Recognition of a DUF3253 protein by an antibody Fv

The surface this antibody Fv covers belongs to a DUF3253 domain-containing protein from Micrococcales and consists mostly of loops and strands, where glutamates lie among prolines and other nonpolar residues. All structures and binding outcomes here are computed, and none is measured.

Target: MGERGEPWWEDRSGDGFDERIAAALRALARKRNESSICPSDVARTVGGESWRAVMPDVRRVAAALADREEIVVTQKGEPVSIREARGPVRIIRGPKL

Starting binder: VH: QVQLVQSGAELKKPGSSVKVSCKASGYTISSSLINWVKQAPGQGLEWIGRIFPGNDKTHYNQDFKDKATLTVDKSTNTAYMELSSLRSEDTAVYYCARQLIHRIIDWGQGTLVTVSS VL: DIQMTQSPSTLSASVGDRVTITCKASENIKNHLSWYQQKPGKAPKLLIYGASKLETGVPSRFSGSGSGTDFTLTISSLQPDDFATYYCGQTRAIPYTFGQGTKVEVK

This is the structural model for those sequences.
Amino acid sequence: MGERGEPWWEDRSGDGFDERIAAALRALARKRNESSICPSDVARTVGGESWRAVMPDVRRVAAALADREEIVVTQKGEPVSIREARGPVRIIRGPKL
Amino acid sequence: QVQLVQSGAELKKPGSSVKVSCKASGYTISSSLINWVKQAPGQGLEWIGRIFPGNDKTHYNQDFKDKATLTVDKSTNTAYMELSSLRSEDTAVYYCARQLIHRIIDWGQGTLVTVSS
Amino acid sequence: DIQMTQSPSTLSASVGDRVTITCKASENIKNHLSWYQQKPGKAPKLLIYGASKLETGVPSRFSGSGSGTDFTLTISSLQPDDFATYYCGQTRAIPYTFGQGTKVEVK
């Protein structure tokens, strides 16, 4: 919950929001290990029923984690840049997570 | 510290085969692309192919499709390239190299394969 | 297949010189161009990726520019450690392809 009692995901100010998304990305990628997750799995963890509103932030944070090799974004079974990809993507645990 | 350590030099006769290993350390091989590159004596670099160890999906340069076979053993964090029906023109240094999306970043030290009668 | 053509094939230079190597792609590769340095008996070493991004640990005297089909590697002030062969390589399309190399040697 935010400072005014709203859901914590509605408080998108500052680095704390991105850190929560990054933590969710890392946790789900570790838990699934060799299996993939969708960006929406992360968004649901962070935003619950309002997960669609969080999707752009998930993609932005995922791009940053991919740069650090903590996750790998795939499409049609091959690594892609989430910044360049069109259509559905999967996320797997990266080589340095 | 990422490292790719390749198997040692090989001296082979024409018609035989060779399997070059590439052991990864400092990262988990299963989620990063591995490329193989040929460099004949005094020549430039020629891409052989790549493998995604996560699902064993491969892509080959057409010139090597009947020559090279790429595999991975995830349990030993090791990639392999097998060259079949060796000929003198297969004499070269062979490199494995890790790829991050649009860059080929970490290279093995190379393996010299010499094919002579 | 995308052909990569480097110029010049050989370059004689002295320490302190500004060195420029060019690489031309036969079709648009956007910024999917890398530059490598190779010394005799050693593996290639990545210097520049994404046409202009400096790889970690590479000295700032190295820089890359260009996009599309025309790319340039520049060494602003050549050092003794920079005598080597340089390759460009594209990862836009399979098969990946490299330039034929540019040998930078002592004048």
């Amino acid at each position: 919950m935010g400072e005014r009692g709203e859901p914590w995901w509605e408080d998108r100010s500052g680095d704390g929001f991105d850190e929560r998304i990054a933590a969710a990305l890392r946790a789900l990628a570790r838990k699934r290990n060799e299996s993939s997750i969708c960006p929406s799995d992360v968004a649901r963890t962070v935003g619950g029923e309002s997960w669609r509103a969080v999707m752009p932030d998930v993609r932005r944070v995922a791009a940053a984690l991919a740069d650090r090799e903590e996750i790998v974004v795939t499409q049609k079974g091959e690594p892609v840049s989430i910044r360049e990809a069109r259509g559905p993507v999967r996320i797997i645990r990266g080589p340095k997570l | 510290q990422v490292q790719l350590v390749q198997s040692g030099a090989e001296l082979k006769k024409p018609g035989s085969s060779v399997k070059v290993s590439c052991k990864a350390s400092g990262y988990t091989i299963s989620s990063s692309l591995i490329n193989w590159v040929k460099q004949a004596p005094g020549q430039g670099l020629e891409w052989i192919g790549r493998i995604f160890p996560g699902n064993d999906k491969t892509h080959y340069n057409q010139d090597f499709k009947d020559k090279a076979t790429l595999t991975v053993d995830k349990s030993t964090n090791t990639a392999y390239m097998e060259l079949s029906s060796l000929r003198s023109e297969d004499t070269a240094v062979y490199y494995c190299a890790r790829q991050l999306i649009h860059r080929i970043i970490d290279w093995g030290q190379g393996t010299l394969v010499t094919v002579s009668s | 297949d995308i052909q990569m053509t480097q110029s010049p094939s050989t370059l004689s230079a002295s320490v302190g010189d500004r060195v420029t190597i060019t690489c031309k792609a036969s079709e648009n590769i956007k910024n999917h161009l890398s530059w490598y340095q190779q010394k005799p008996g050693k593996a290639p070493k990545l210097l520049i990726y994404g046409a202009s991004k400096l790889e970690t640990g590479v000295p700032s005297r190295f820089s890359g520019s260009g996009s599309g089909t025309d790319f340039t590697l520049t060494i602003s002030s050549l050092q003794p450690d920079d005598f080597a062969t340089y390759y460009c390589g594209q990862t836009r399309a399979i098969p990946y392809t490299f330039g034929q190399g540019t040998k930078v040697e002592v004048k």

Heavy and light chain residues carry the prefixes H: and L:, and target residues carry none. Numbering runs sequentially along each chain. Each design is built on and compared with the reference, the best binder so far, initially the starting one.

Predicted binding under H:Arg50 to Gln and H:Arg98 to Tyr is severely impaired. In the reference, these arginines form salt bridges with Glu78 and Glu69, respectively. The variant has no reliable placement, but losing both charge pairs is a plausible cause.

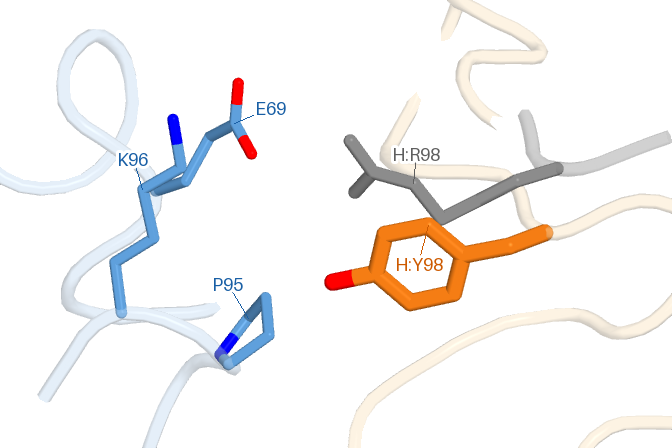
H:Arg98 to Tyr near Glu69, Pro95 and Lys96, with the old side chain gray, the new one orange and target residues blue. These views use one predicted model apiece and draw its polar contacts as dashes; the text follows the consensus of the predictions, so the two can differ.

In silico, the affinity of the variant with H:Ser31 to Gly and H:His102 to Thr is on par with the reference. The serine lies against Ile92 and hydrogen-bonds to the Arg93 backbone, whereas glycine only grazes Val72 and Pro95. Threonine gives up the histidine's hydrogen bond to Glu84. Neither bond appears essential, and the reference stays.

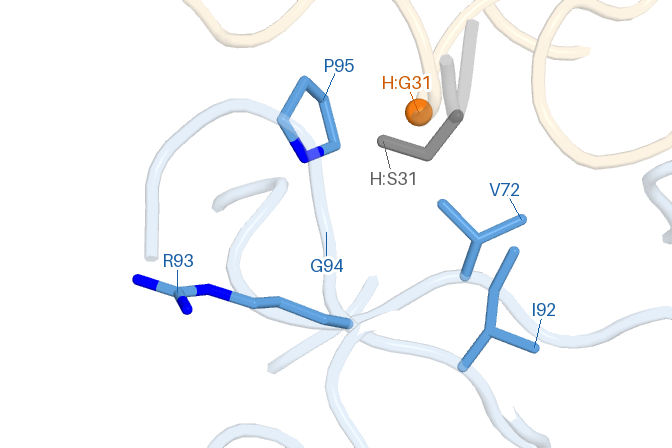
H:Ser31 to Gly near Val72, Ile92, Arg93 and Pro95.

With H:Thr28 to Val, H:Ser31 to Gly, H:Arg50 to Tyr and H:Lys57 to Leu, modelled binding gets worse. Valine keeps the main-chain hydrogen bond to Pro95, and glycine again makes little contact. Tyrosine hydrogen-bonds to Glu78 and leucine rests against it, but both salt bridges to it disappear, along with the lysine's bond to the Lys76 backbone. Neutral partners probably serve this carboxylate less well.

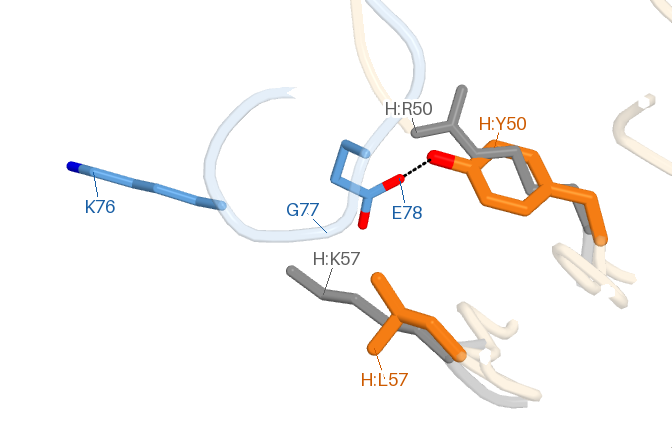
H:Lys57 to Leu and H:Arg50 to Tyr beside Lys76, Gly77 and Glu78.

Introduced together, H:Thr28 to Ala, H:Ser32 to Asn, H:Arg98 to Ser and H:Leu100 to Phe give a predicted affinity that is badly compromised. The first two original residues meet Pro95 and the other two meet Glu69. The new contacts are uncertain, although serine cannot replace the arginine's salt bridge.

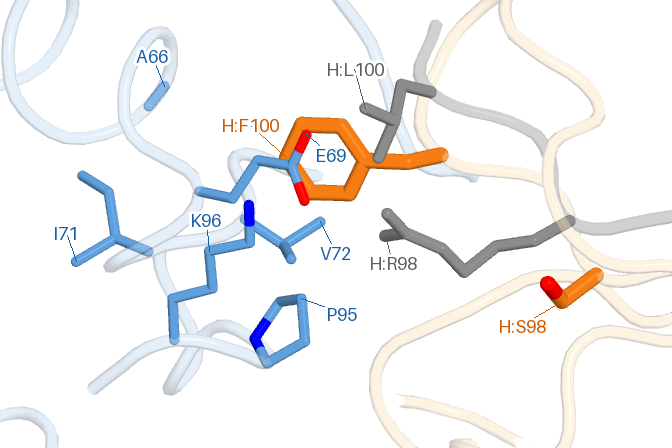
H:Leu100 to Phe and H:Arg98 to Ser near Ala66, Glu69 and Pro95.

H:Ser31 to Thr and H:Leu100 to Ile yield a looser binder in the model. Threonine trades Ile92 and Arg93 for Pro95, while isoleucine stays against Glu69. H:Arg103 gains a salt bridge to Glu69 and L:His32 a hydrogen bond to Glu84, but H:Thr28 loses its backbone bond to Pro95 and H:Ile101 leaves Pro79. The β-branched side chains may shift the loops.

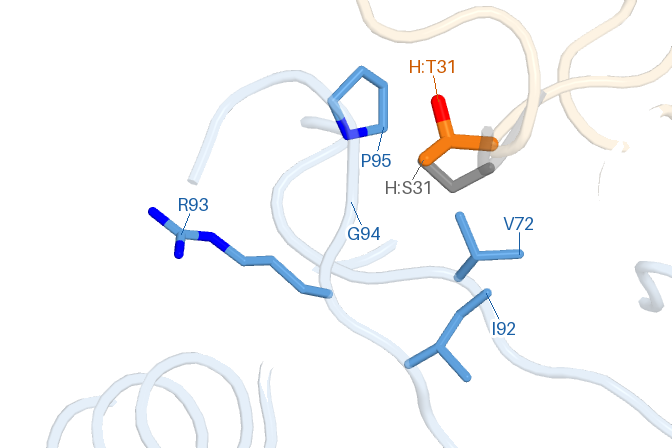
H:Ser31 to Thr near Ile92, Arg93, Gly94 and Pro95.

When H:Tyr27 to Phe, H:Thr28 to Gln, H:Phe52 to Pro and H:Ile101 to Leu enter the reference, predicted binding declines sharply. The original residues contact Pro95 (the first two), Thr74 and Pro79 (H:Phe52), and Pro79 and Val80 (H:Ile101). No dependable complex emerges. Proline, which removes an aromatic face and constrains the backbone, is one suspect.

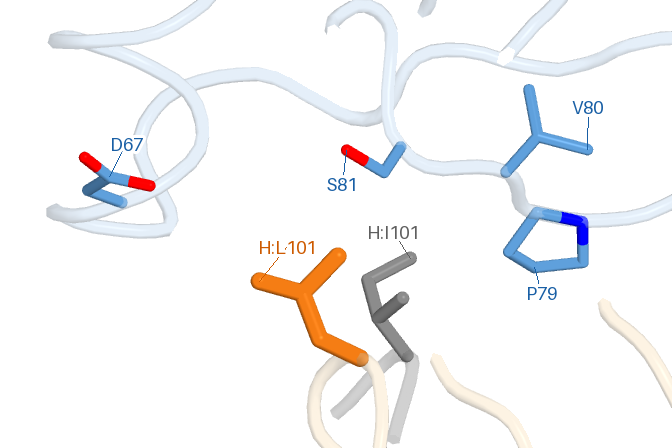
H:Ile101 to Leu near Pro79, Val80 and Ser81, with the variant overlaid on the reference pose.

Computed binding under H:Phe52 to Leu and H:Asn55 to Trp is greatly impaired, and the binding mode is unresolved. Leucine offers Thr74 and Pro79 less flat surface than phenylalanine does. Tryptophan may be too bulky where asparagine hydrogen-bonds to the Gly77 backbone.

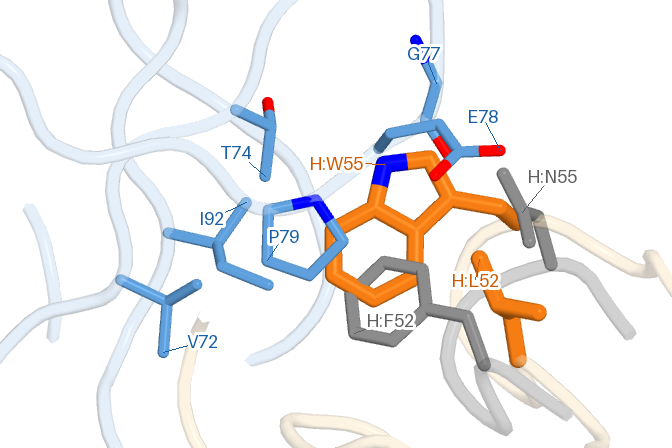
H:Asn55 to Trp and H:Phe52 to Leu near Thr74, Gly77 and Pro79.

In silico, affinity with H:Ser31 to Leu, H:Ser32 to Asp, H:Arg50 to Ser and H:Leu100 to Pro falls far below the reference. The variant cannot be placed with confidence. Larger residues replace the serines beside Ile92 and Pro95, Glu78 loses a cationic partner, and proline may distort the loop facing Glu69. Any of these could contribute.

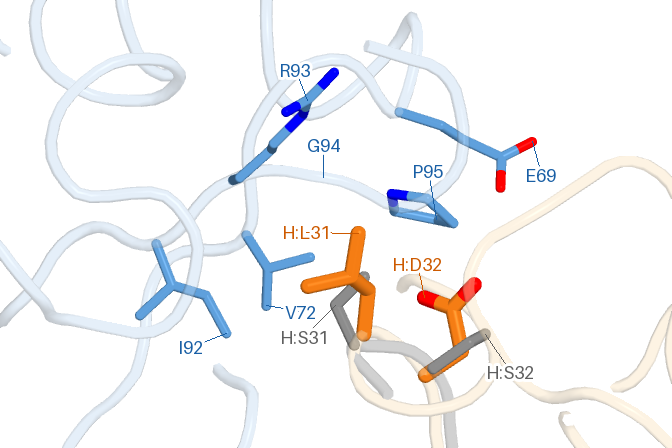
H:Ser31 to Leu and H:Ser32 to Asp near Ile92 and Pro95, with the variant overlaid on the reference pose.

With H:Thr28 to Asn, H:Ser32 to Lys, H:Leu33 to Lys and H:Ile101 to Leu, predicted binding gets much worse. The original residues meet Pro95, Pro79 and Val80, and their replacements have no trustworthy geometry. The lysines stand where the reference touches proline rings, which offer a charge no compensation.

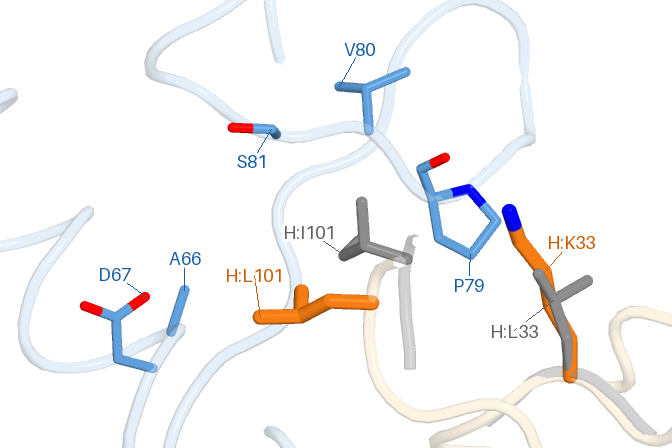
H:Ile101 to Leu and H:Leu33 to Lys near Pro79 and Val80, with the variant overlaid on the reference pose.

Introduced as a pair, H:Ser32 to Tyr and H:Phe52 to Leu give a modelled affinity that is heavily compromised. The docking is uncertain. Tyrosine may crowd Pro95 where serine fits, while leucine again removes the ring against Thr74 and Pro79.

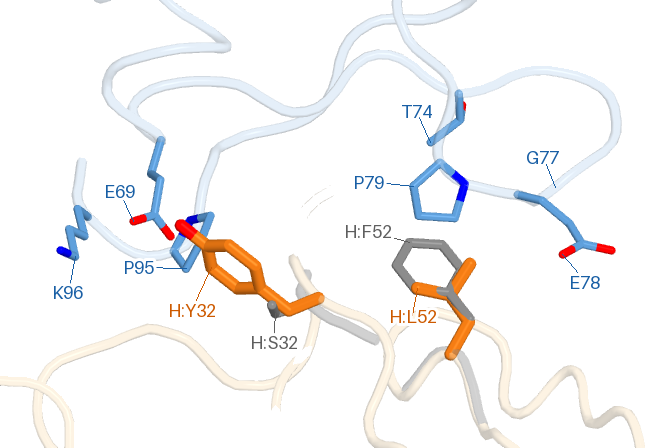
H:Phe52 to Leu and H:Ser32 to Tyr near Thr74, Pro79 and Pro95, with the variant overlaid on the reference pose.

H:Tyr27 to Asn and H:Phe52 to Tyr yield a binder predicted to be looser. Asparagine leaves Pro95 and hydrogen-bonds to Glu69, while the new tyrosine lies along Gly77, Glu78 and Pro79 without Thr74. H:Ser31 gains contact with Pro95 and L:His32 bonds to Glu84, but the hydrogen bonds to the Pro95 and Arg93 backbones vanish. A weaker hold on the target's C-terminal segment may explain the decline.

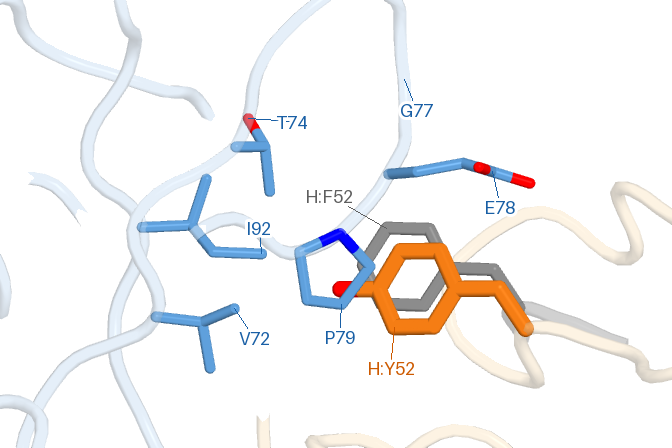
H:Phe52 to Tyr near Thr74, Gly77, Glu78 and Pro79.

When H:Ser30 to Thr and H:Gly54 to Tyr enter the reference, predicted binding improves. Neither original residue contacts the target steadily, nor does the threonine. Tyrosine, however, reaches Ile92, and H:Ser31 adds contact with Gly94 and Pro95. Covering more nonpolar surface is the likely benefit, though the pair is not separated. This design becomes the reference.

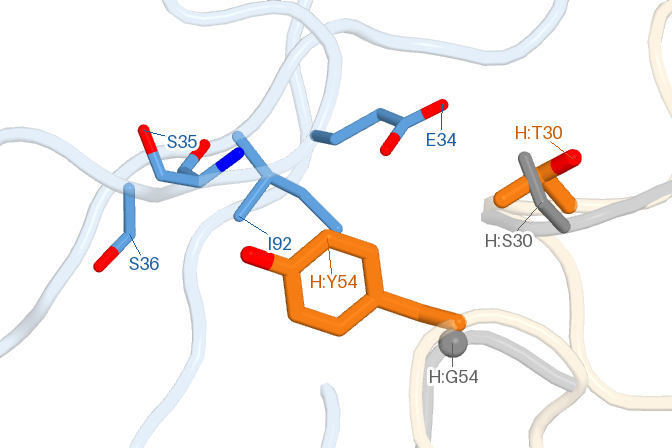
H:Gly54 to Tyr and H:Ser30 to Thr near Glu34, Ser35, Ser36 and Ile92.

Modelled binding under H:Leu100 to His and H:Arg103 to Tyr is improved. Histidine keeps the leucine's contact with Glu69 and adds a hydrogen bond to the Ala66 backbone, which an aliphatic side chain cannot make. Position H:103 has no steady contact before or after, and H:Ile101 leaves Pro79 and Val80. The new bond may outweigh that loss, and both mutations carry forward.

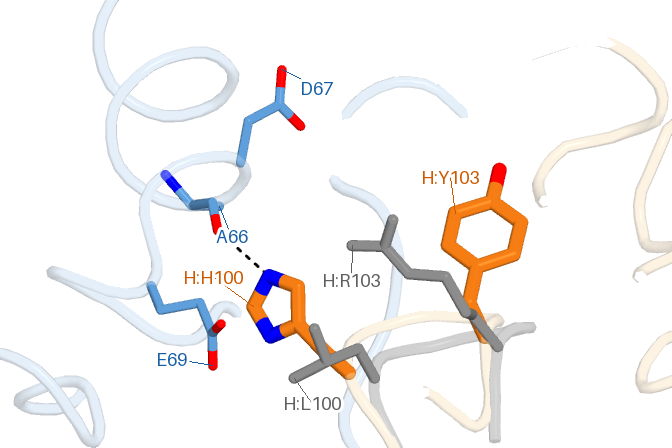
H:Leu100 to His and H:Arg103 to Tyr near Ala66, Asp67 and Glu69.

In silico, affinity with H:Phe52 to Gln, H:Lys57 to His, L:Lys30 to Tyr and L:Arg92 to Lys declines steeply. In the reference, H:Phe52 covers Thr74, Gly77 and Pro79, H:Lys57 pairs with Glu78, and L:Arg92 pairs with Glu84, which L:Lys30 only brushes. The variant has no reliable placement. Losing both the ring and a full charge at the Glu78 loop may be responsible.

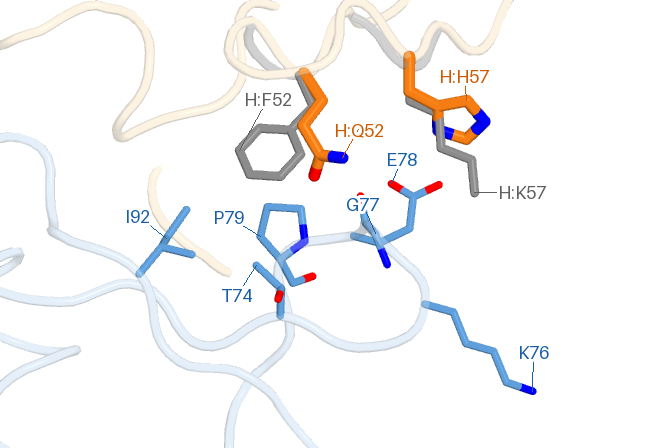
H:Phe52 to Gln and H:Lys57 to His near Thr74, Glu78 and Pro79, with the variant overlaid on the reference pose.

With H:Arg50 to Tyr and H:His100 to Leu, computed binding gets much worse. Tyrosine reduces a salt bridge with Glu78 to a hydrogen bond, and leucine keeps the Glu69 contact but forfeits the bond to Ala66. H:Ile101 returns to Pro79 and Val80, apparently too little to offset these polar losses.

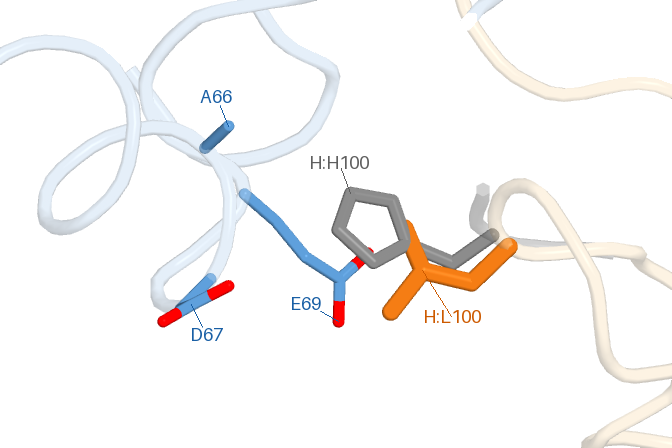
H:His100 to Leu near Ala66, Asp67 and Glu69.

Introduced together, H:Thr28 to Ile, H:Ile29 to Phe, H:His102 to Asn and H:Tyr103 to Arg give a predicted affinity that is improved. Isoleucine keeps the backbone bond to Pro95 and adds packing against Arg93 and Pro95. The restored arginine forms a salt bridge with Glu69, where tyrosine had no steady contact. Position H:29 stays off the target, and asparagine only skims Glu84, losing the histidine's hydrogen bond. Elsewhere, H:His59 gains packing against Glu78 and H:His100 against Pro95. Added packing and charge pairing plausibly share the credit, and this design becomes the reference.

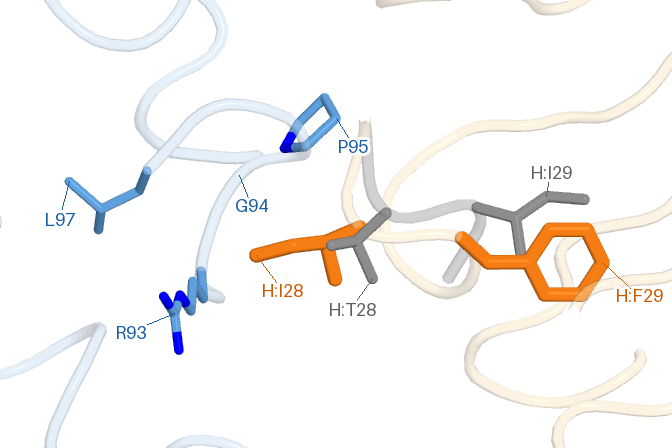
H:Thr28 to Ile and H:Ile29 to Phe near Arg93, Pro95 and Leu97.

H:Tyr54 to Arg and H:Asn55 to Asp yield a binder predicted to be roughly equivalent to the reference. Arginine still lies against Ile92 and adds a hydrogen bond to the Ser35 backbone. Aspartate loses the bond to Gly77, while H:Phe52 leaves Thr74, and H:Lys57 and H:His59 lose hydrogen bonds to Lys76 and Glu78. Gains and losses may cancel, and the reference stays.

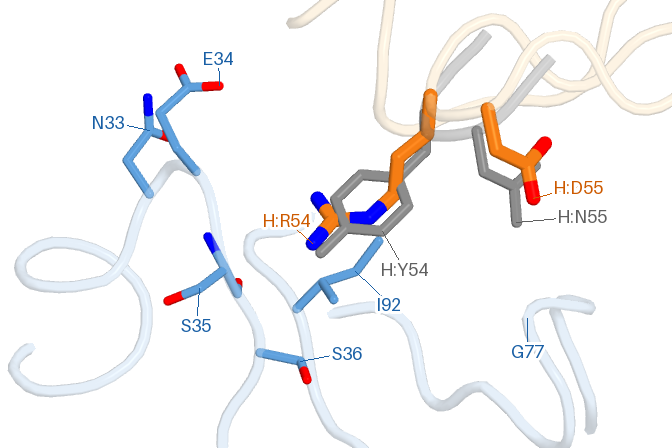
H:Tyr54 to Arg and H:Asn55 to Asp near Ser35, Gly77 and Ile92.

The best design overall carries H:Thr28 to Ile, H:Ile29 to Phe, H:Ser30 to Thr, H:Gly54 to Tyr, H:Leu100 to His and H:His102 to Asn. Its interface is confidently modelled, and its predicted binding is far better than the starting binder's.

Final binder: VH: QVQLVQSGAELKKPGSSVKVSCKASGYIFTSSLINWVKQAPGQGLEWIGRIFPYNDKTHYNQDFKDKATLTVDKSTNTAYMELSSLRSEDTAVYYCARQHINRIIDWGQGTLVTVSS VL: DIQMTQSPSTLSASVGDRVTITCKASENIKNHLSWYQQKPGKAPKLLIYGASKLETGVPSRFSGSGSGTDFTLTISSLQPDDFATYYCGQTRAIPYTFGQGTKVEVK

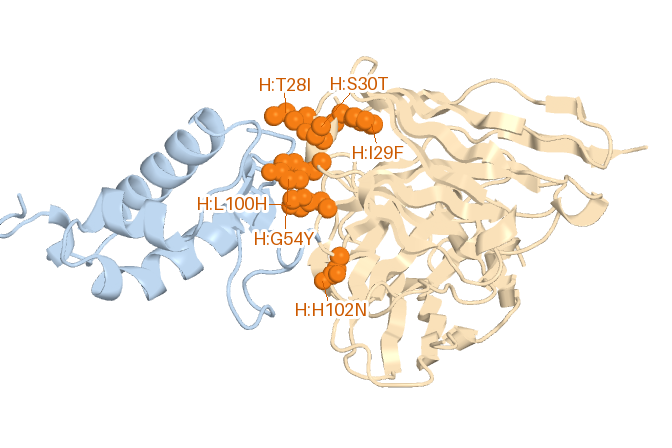
The final complex, with the target pale blue, the binder pale orange and side chains that differ from the start as orange spheres.

The predictions favor positive charge opposite the target's glutamates: H:Arg50 and H:Lys57 at Glu78, and H:Arg98 and H:Arg103 at Glu69. They favor nonpolar cover for the prolines, with H:Leu33 and H:Phe52 on Pro79, and H:Tyr27 and H:Ile28 on Pro95, whose backbone hydrogen bond is worth keeping. A long or aromatic side chain at H:54 suits Ile92, and histidine at H:100 suits the Ala66 backbone. Position H:102 appears tolerant.

Because mutations come in groups, each preference remains an inference. The predictions disfavor neutralizing H:Arg50, H:Lys57 or H:Arg98, replacing H:Phe52, enlarging the serines at H:31 and H:32, and putting proline at H:52 or H:100.